# Designing a minibinder against a Flavobacterium carboxypeptidase family protein

The target is a carboxypeptidase family protein from Flavobacterium.

Target sequence: MKKILLLFFTLLLCYSCEIQYDGETRIVVQGQLIDKNNNPVSNKKIEITTSTGGTFGTSDLISYTNSDADGRFTLIFPAPKNDSISIITSINEFQNNELQSKAINALKKNFRNYKLDLNQIVLYETKDITQLDFILNKTTNNKEIRDIQIEGLQSDSYIDLNAKKNISHVINTHFDVIKNQNINLSYTIVDYSDPTKPVSTNYKAVIAVNSEKAIHTITY

Starting binder sequence: SDEDEEEAAKQAAFKVRVLIMRIKRYLKKGKEEKLKKKIRKLIRKIKNQFPNFGKEEVAKAEKKLN

This is the structural model for those sequences.
């Protein structure tokens, strides 16, 4: 009775395990921060956070640095043992509100020869960013919208290096874009009137984005 | 497809995780009204853009603000 109860309490403690790291393996994240004019962005904080998934994920801040005079940064840190652990690079997260922050999600599989080169990372000024939102007004029963894509200057604050391309059945309707441009929109409507032979039609439009939030309705 | 919906949920979960990490760091910094305003803005962003994600963590943060 006592030994079984002690074993049960010991197992409960084990379920609170921390993220484990490989003491033999160091990995590197590097890149360069630039502004909209291709000038280096110096003295901005870059942080590496490892994170588990799930409802109550655990995370560790395991490395940090500041960008140098050329906007370059290099972070060296221990590799997490489990291949499913997120390795998140956070840029300019808590320094000021005049430049955007960015978060880049990676896994160990994104590293080649122990290195992940993020290349050039553009930080836009927050005052130059607005939103473009789509309202999807479905008026038909047999048609489905796919593949909403925009082409233009975007300020995506979240970059997932393992995001699946071409997830055509899940439609992103919220975009952070740079003010004062024309955005090229493309999307596909699939007509299932004959479910054995769906018909796809590609549509294009140009959306003028000014200094205010833009809302564009697609009716189908 | 179920695979597309699962992928979209993973991408949303990543964005919400980053926002929650921000909220937690601001909560640790103190209780100045300037910090509380930043936290309220982040909570509003999660509720508006990701209403089905991180509900428990958002509720914890709101309780700490009061």
């Amino acid at each position: 009775m006592k030994k079984i109860l002690l074993l049960f309490f010991t197992l409960l403690l084990c379920y609170s395990c921390e993220i484990q790291y490989d003491g033999e393996t160091r990995i590197v994240v590097q890149g360069q921060l630039i502004d909209k004019n291709n000038n280096p962005v110096s003295n901005k904080k870059i942080e590496i956070t490892t994170s588990t998934g799930g409802t109550f994920g655990t995370s560790d801040l395991i490395s940090y640095t500041n960008s140098d005079a050329d906007g370059r940064f290099t972070l060296i840190f221990p590799a997490p043992k489990n291949d499913s652990i997120s390795i998140i690079t956070s840029i300019n997260e808590f320094q000021n509100n005049e430049l955007q922050s960015k978060a880049i999600n990676a896994l160990k599989k994104n590293f080649r020869n122990y290195k992940l080169d993020l290349n050039q990372i553009v930080l836009y000024e927050t005052k130059d960013i607005t939103q473009l939102d789509f309202i999807l007004n479905k008026t038909t029963n047999n048609k489905e919208i796919r593949d909403i894509q925009i082409e233009g200057l975007q300020s995506d604050s979240y970059i997932d290096l393992n995001a699946k391309k071409n997830i055509s059945h899940v439609i992103n309707t919220h975009f952070d874009v740079i003010k004062n441009q024309n955005i090229n929109l493309s999307y596909t409507i699939v007509d299932y009137s004959d479910p054995t032979k769906p018909v796809s039609t590609n549509y294009k439009a140009v959306i003028a984005v000014n200094s205010e939030k833009a809302i564009h309705t697609i009716t189908y | 497809s179920d695979e597309d919906e699962e992928e979209a949920a993973k991408q949303a979960a990543f964005k919400v995780r980053v926002l929650i990490m921000r909220i937690k760091r601001y909560l640790k910094k103190g209780k100045e009204e300037k910090l509380k305003k930043k936290i309220r803005k982040l909570i509003r962003k999660i509720k508006n853009q990701f209403p089905n994600f991180g509900k428990e963590e958002v509720a914890k943060a709101e309780k700490k603000l009061n």

All structures and binding outcomes here are computed, and only experiments could confirm them.

## Round 1

What do p.Arg17Ala in helix 1 and p.Lys60Glu in helix 3 do to the starting binder?

Result: Predicted binding is greatly improved, and this becomes the working design. Arg17 hydrogen-bonds to target Ser51 and Ser86, whereas alanine only grazes target Ser51 and Ile88. Position 60 makes no lasting contact either way. The binder shifts, and its Phe14 gains packing against target Ile159. A smaller residue may let the helix settle better, though neither substitution is tested alone.

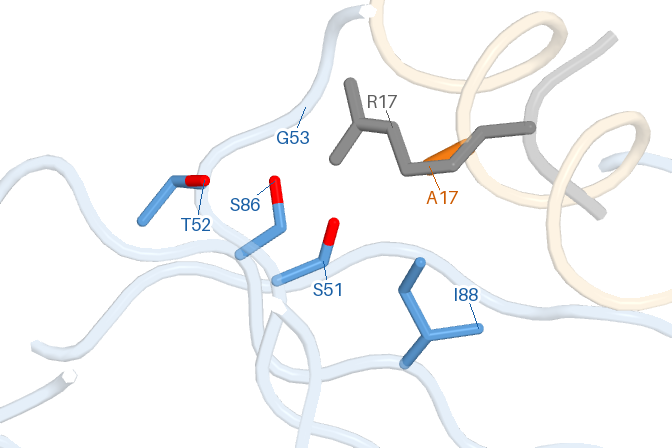
The p.Arg17Ala site, with the old side chain gray, the new one orange, and target residues including Ser51, Ser86 and Ile88 blue. In every panel, a dashed line is a polar contact in that particular model; the text follows the consensus of the predictions, so the two can differ.

## Round 2

How does helix 1 respond to p.Glu7Gln and p.Arg25Val?

Result: The pair is predicted to weaken binding sharply, leaving no reliable bound arrangement. In the working design, Glu7 hydrogen-bonds to the backbone of target Lys164, and Arg25 rests against target Phe94. Glutamine removes a charge and valine shortens the reach, so either could be responsible.

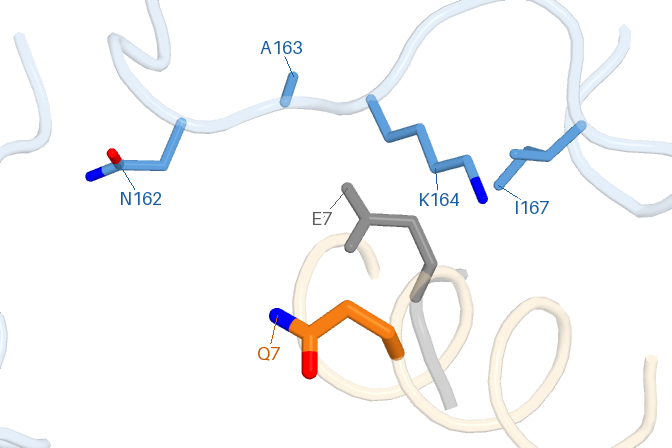
The p.Glu7Gln variant laid onto the earlier pose, near target Lys164 and Ile167.

## Round 3

What follows from p.Lys34Ala in helix 2 and p.Lys55Pro in helix 3?

Result: Predicted binding is greatly reduced, and the binder's placement becomes uncertain. Alanine removes the long side chain that lies against target Asn97. Lys55 has no steady target partner, but proline lacks a backbone amide hydrogen and may disturb helix 3.

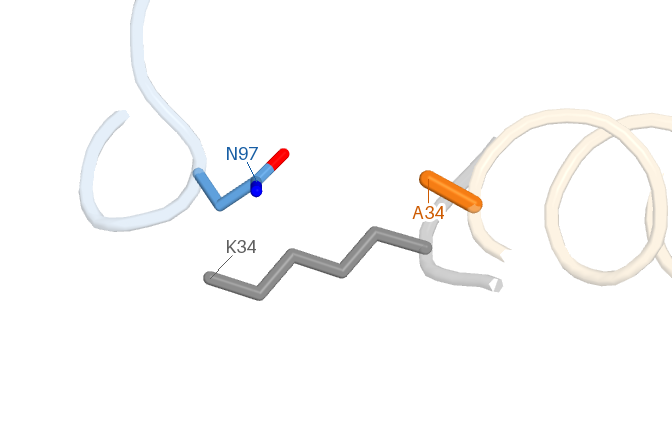
The p.Lys34Ala variant overlaid on the earlier pose, beside target Asn97.

## Round 4

What happens when helix 1 takes p.Glu5Asp and p.Phe14Leu?

Result: The modelled interface deteriorates severely, with no dependable docking. Before the change, Glu5 touches target His169, while Phe14 sits in a broad target patch including Ile88, Ala103, Ile104, Tyr158 and Ile159. Leucine probably cannot fill this largely hydrophobic site as the ring does, although the shorter Asp5 may contribute.

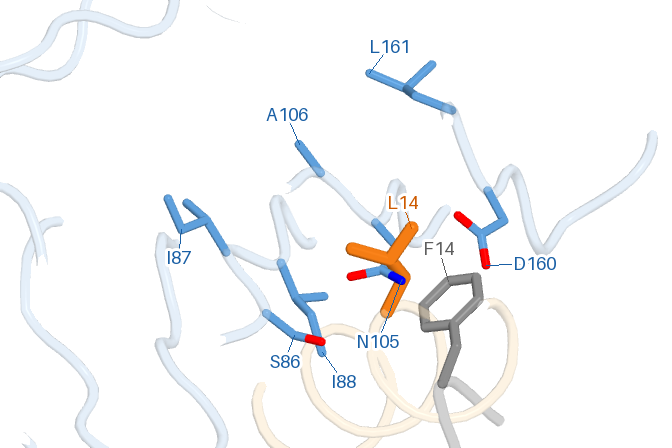
The p.Phe14Leu variant superposed on the earlier pose, near target Ile88, Asn105 and Asp160.

## Round 5

Where do p.Gln11Arg and p.Ala17Phe, both in helix 1, lead?

Result: Predicted binding falls steeply, and no convincing complex emerges. Gln11 lies against target Ala163 and hydrogen-bonds to the backbone of target Lys164, a fit arginine may not reproduce. Phenylalanine returns bulk to position 17, which, together with round 1, suggests limited room there.

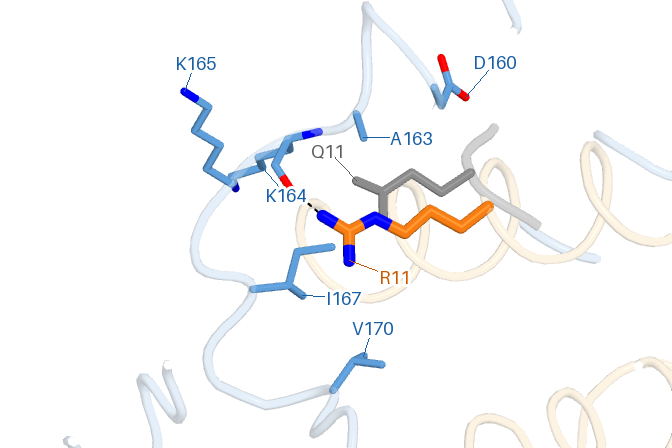
The p.Gln11Arg site with target residues including Asp160, Ala163 and Lys164.

## Round 6

How do p.Ile20Leu and p.Arg25Tyr fare in helix 1?

Result: They are predicted to weaken binding greatly, and the binder cannot be placed reliably. Ile20 only brushes target Gly54, while Arg25 lies against target Phe94. With both valine and tyrosine appearing in losing pairs, position 25 may prefer a long, positive side chain, though neither is isolated.

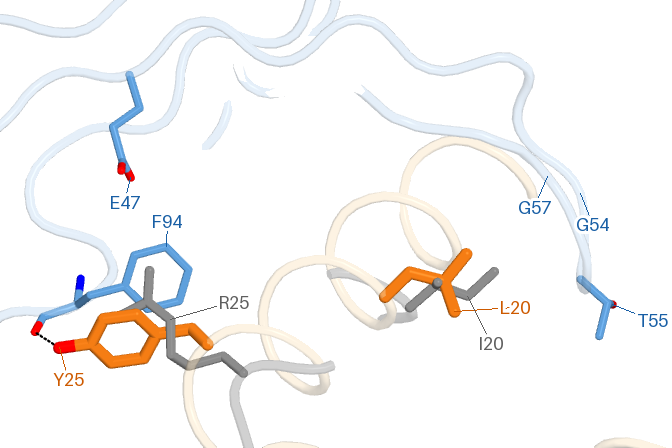
The p.Arg25Tyr and p.Ile20Leu sites with target residues including Glu47, Gly54 and Phe94.

## Round 7

What is the effect of p.Arg22Trp in helix 1 with p.Lys45Arg in helix 2?

Result: The modelled interface improves, and both substitutions join the working design. Trp22 gives up a salt bridge to target Glu93 and a hydrogen bond to target Tyr158. It instead hydrogen-bonds to Glu93 and packs against target Phe94 as well as Tyr158; an indole plausibly suits this mixed acidic and aromatic patch.

Arg45 keeps lysine's packing against Tyr158, trades a hydrogen bond to the backbone of target His174 for packing, and adds salt bridges to target Asp156 and Asp176. Elsewhere, binder Arg25 pairs with target Glu47, and binder Gln49 forms a backbone hydrogen bond with target Ile171. Either substitution, or both, may supply the gain.

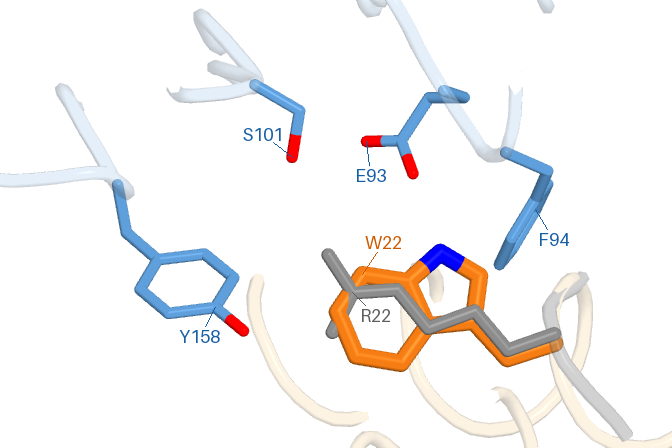
The p.Arg22Trp site with target Glu93, Phe94, Ser101 and Tyr158.

## Round 8

What comes of p.Lys10Arg in helix 1 and p.Lys31Ile in the following loop?

Result: Predicted binding is much reduced. Neither position holds a steady target contact before or after, so local contacts do not explain it. The binder shifts, losing the hydrogen bond from its Gln11 to target Lys164 and the packing of its Phe14 against target Ile104.

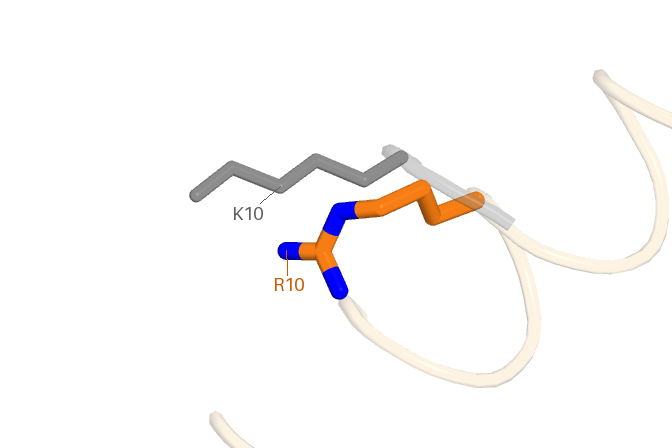
The p.Lys10Arg site, with no target residue close enough to draw.

## Round 9

What if p.Lys31Ile comes with p.Leu42His in helix 2?

Result: The modelled interface deteriorates markedly. Leu42 packs against target Tyr158, whereas histidine hydrogen-bonds to target Glu93 in a shifted complex. Binder Phe14 loses target Ile88 and Ile104. Ile31 again makes no steady contact, but its presence in both shifted variants suggests an indirect effect through the loop.

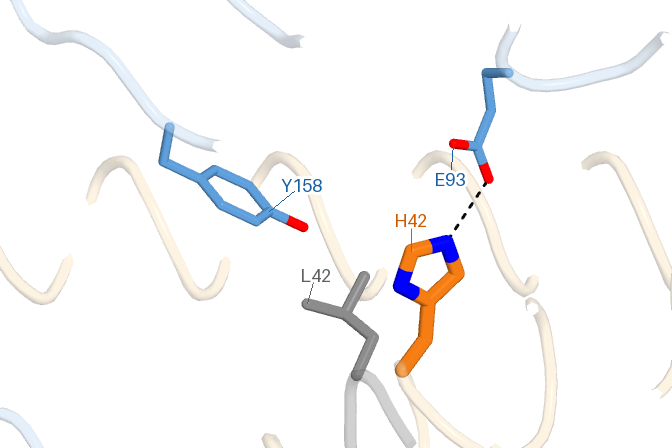
The p.Leu42His site with target Glu93 and Tyr158.

## Round 10

How does helix 2 respond to p.Leu42His with p.Gln49Arg?

Result: Predicted binding drops sharply. His42 stays against target Tyr158 and adds a hydrogen bond to it, but binder Arg45 loses target Tyr158 and Asp156. Arg49 keeps target Val170 and reaches Asn172, yet lacks glutamine's packing and backbone hydrogen bond with target Ile171. The new contacts apparently do not compensate.

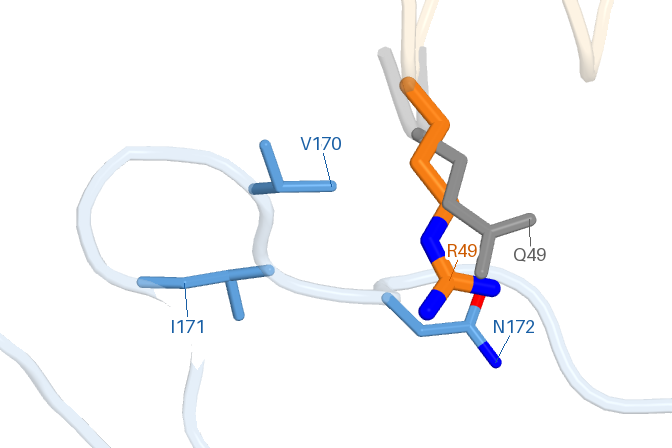
The p.Gln49Arg site with target Val170, Ile171 and Asn172.

## Round 11

What do p.Lys10Arg and p.Ala13Leu bring to helix 1?

Result: They are predicted to weaken binding severely, with no trustworthy placement. Neither original residue steadily touches the target, so the contacts offer no explanation. A larger side chain next to binder Phe14 might cause crowding.

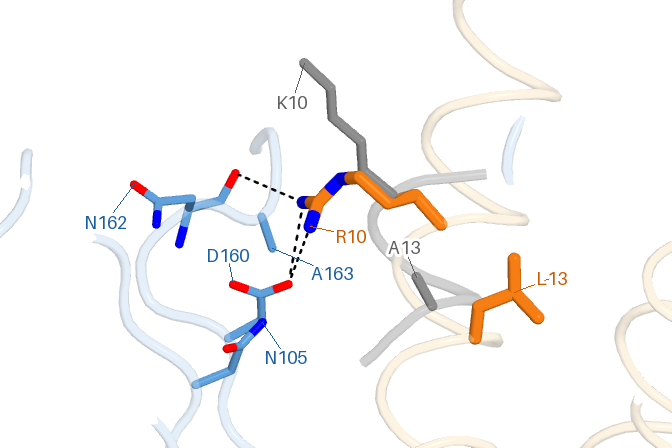
The p.Lys10Arg and p.Ala13Leu sites with target Asn105, Asp160, Asn162 and Ala163.

## Round 12

What happens with the helix 2 neighbours p.Asn48Glu and p.Gln49Arg?

Result: Predicted binding is greatly reduced. Asn48 only skims target Ile171 and Thr173, while glutamate hydrogen-bonds to target His174. Arg49 again loses the packing and backbone bond with Ile171, which suggests that this pairing matters.

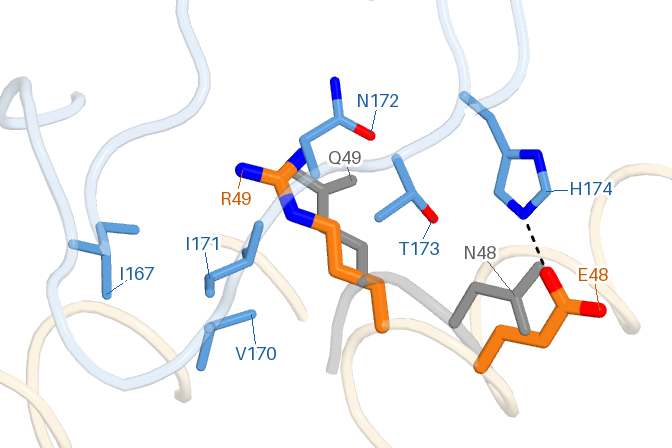
The p.Gln49Arg and p.Asn48Glu sites with target residues including Val170, Ile171 and His174.

## Round 13

How does p.Glu5Ile in helix 1 combine with p.Leu42His?

Result: The modelled interface deteriorates, though less than in the other His42 rounds. Ile5 preserves the packing against target His169. His42 hydrogen-bonds to target Tyr158, and binder Arg45 again loses target Tyr158 and Asp156. Histidine loses with each partner tried, so nonpolar leucine probably suits this site better.

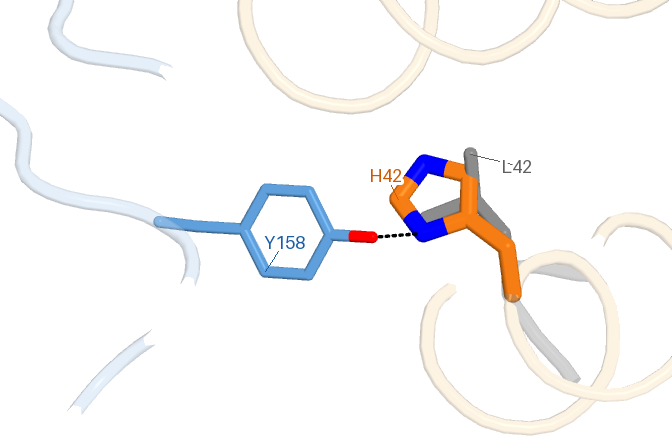
The p.Leu42His site beside target Tyr158.

## Round 14

Where do p.Val18Tyr in helix 1 and p.Phe53Tyr in the loop after helix 2 lead?

Result: Predicted binding weakens greatly. Val18 lightly touches target Ala103 and Tyr158; tyrosine packs against both and hydrogen-bonds to target Glu93. Meanwhile, binder Phe14 loses target Ala103, Ile104 and Ile159, perhaps displaced by the new ring. Tyr53 also loses phenylalanine's contact with target His169, so either substitution could carry the cost.

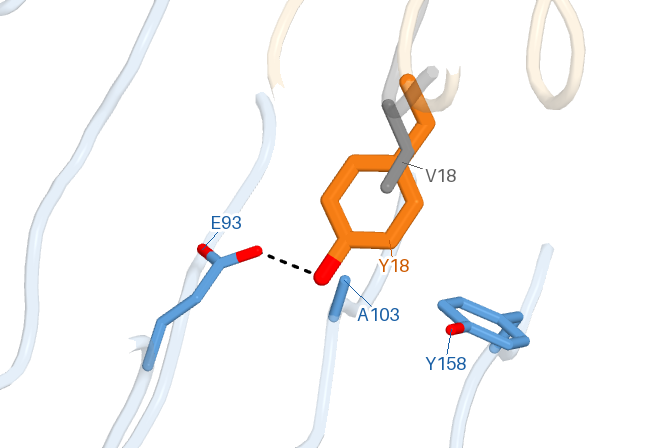
The p.Val18Tyr site with target Glu93, Ala103 and Tyr158.

## Round 15

What follows when p.Lys10Arg and p.Asn48Glu come together?

Result: Predicted binding is essentially unchanged, and the working design stays. Unlike lysine, Arg10 forms a salt bridge with target Asp160 and hydrogen-bonds to the backbone of target Asn162. Glu48 bonds to target His174, while binder Arg45 loses its bridge to target Asp156. This tolerance points toward Ile31, Leu13 and Arg49 as the likelier liabilities in rounds 8, 11 and 12.

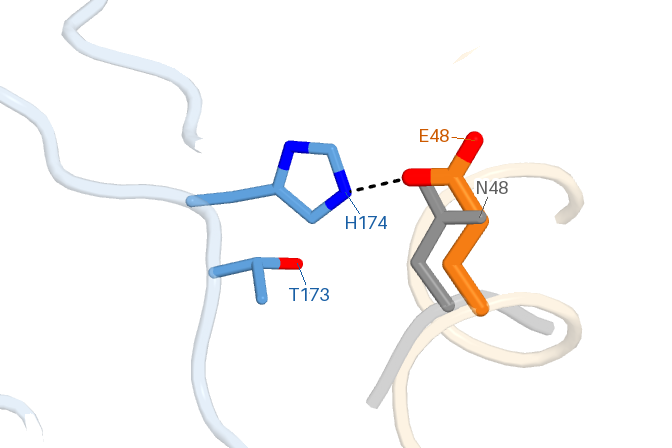
The p.Asn48Glu site with target Thr173 and His174.

## Round 16

What is the effect of p.Glu7Asp in helix 1 and p.Arg45Ile in helix 2?

Result: Predicted binding is far weaker, and no reliable complex is found. Aspartate keeps the charge of Glu7 but may fall short of the target's Lys164 backbone. Isoleucine cannot make arginine's salt bridges to target Asp156 and Asp176. The two effects cannot be separated.

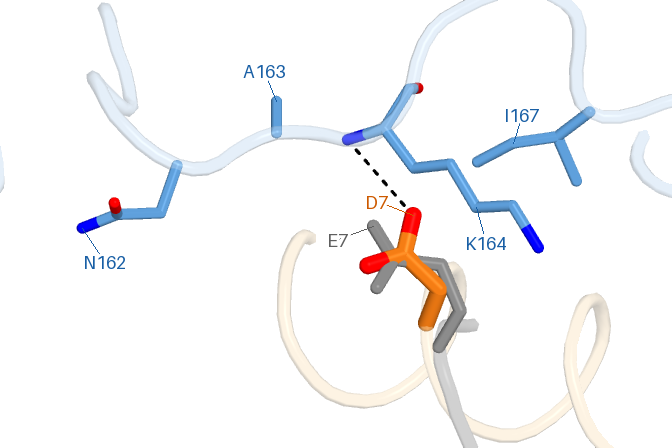
The p.Glu7Asp site with target residues including Lys164 and Ile167.

## What does this target want from a binder?

The best design comes from round 7 and carries p.Arg17Ala, p.Arg22Trp, p.Lys45Arg and p.Lys60Glu. Its modelled interface is confident, and predicted binding is greatly improved over the start.

Final binder sequence: SDEDEEEAAKQAAFKVAVLIMWIKRYLKKGKEEKLKKKIRKLIRRIKNQFPNFGKEEVAEAEKKLN

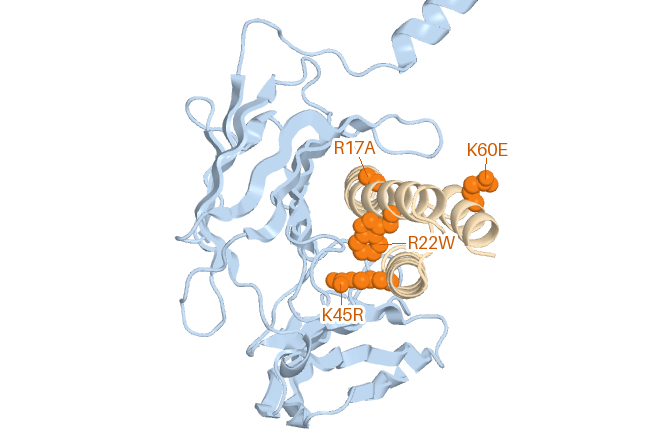
The final complex, with the target pale blue, the binder pale orange, and side chains that differ from the start as orange spheres.

Because substitutions come in pairs, preferences at single positions are inferences. On helix 1, the predictions favor aromatic Phe14 in the target's hydrophobic patch around Ile88 and Ile104, a small residue at 17, and Trp22 against target Glu93, Phe94 and Tyr158. Long polar side chains flank them: Glu7 and Gln11 reach the target's Lys164 backbone, and Arg25 pairs with target Glu47. On helix 2, they favor nonpolar Leu42 against target Tyr158, positive Arg45 near target Asp156 and Asp176, and Gln49 alongside target Ile171.

The predictions disfavor bulk at binder positions 13, 17 and 18, a smaller side chain at 14, isoleucine at 31, histidine at 42, arginine at 49 and proline at 55. They favor preserving the existing packing over adding hydrogen bonds that disturb it.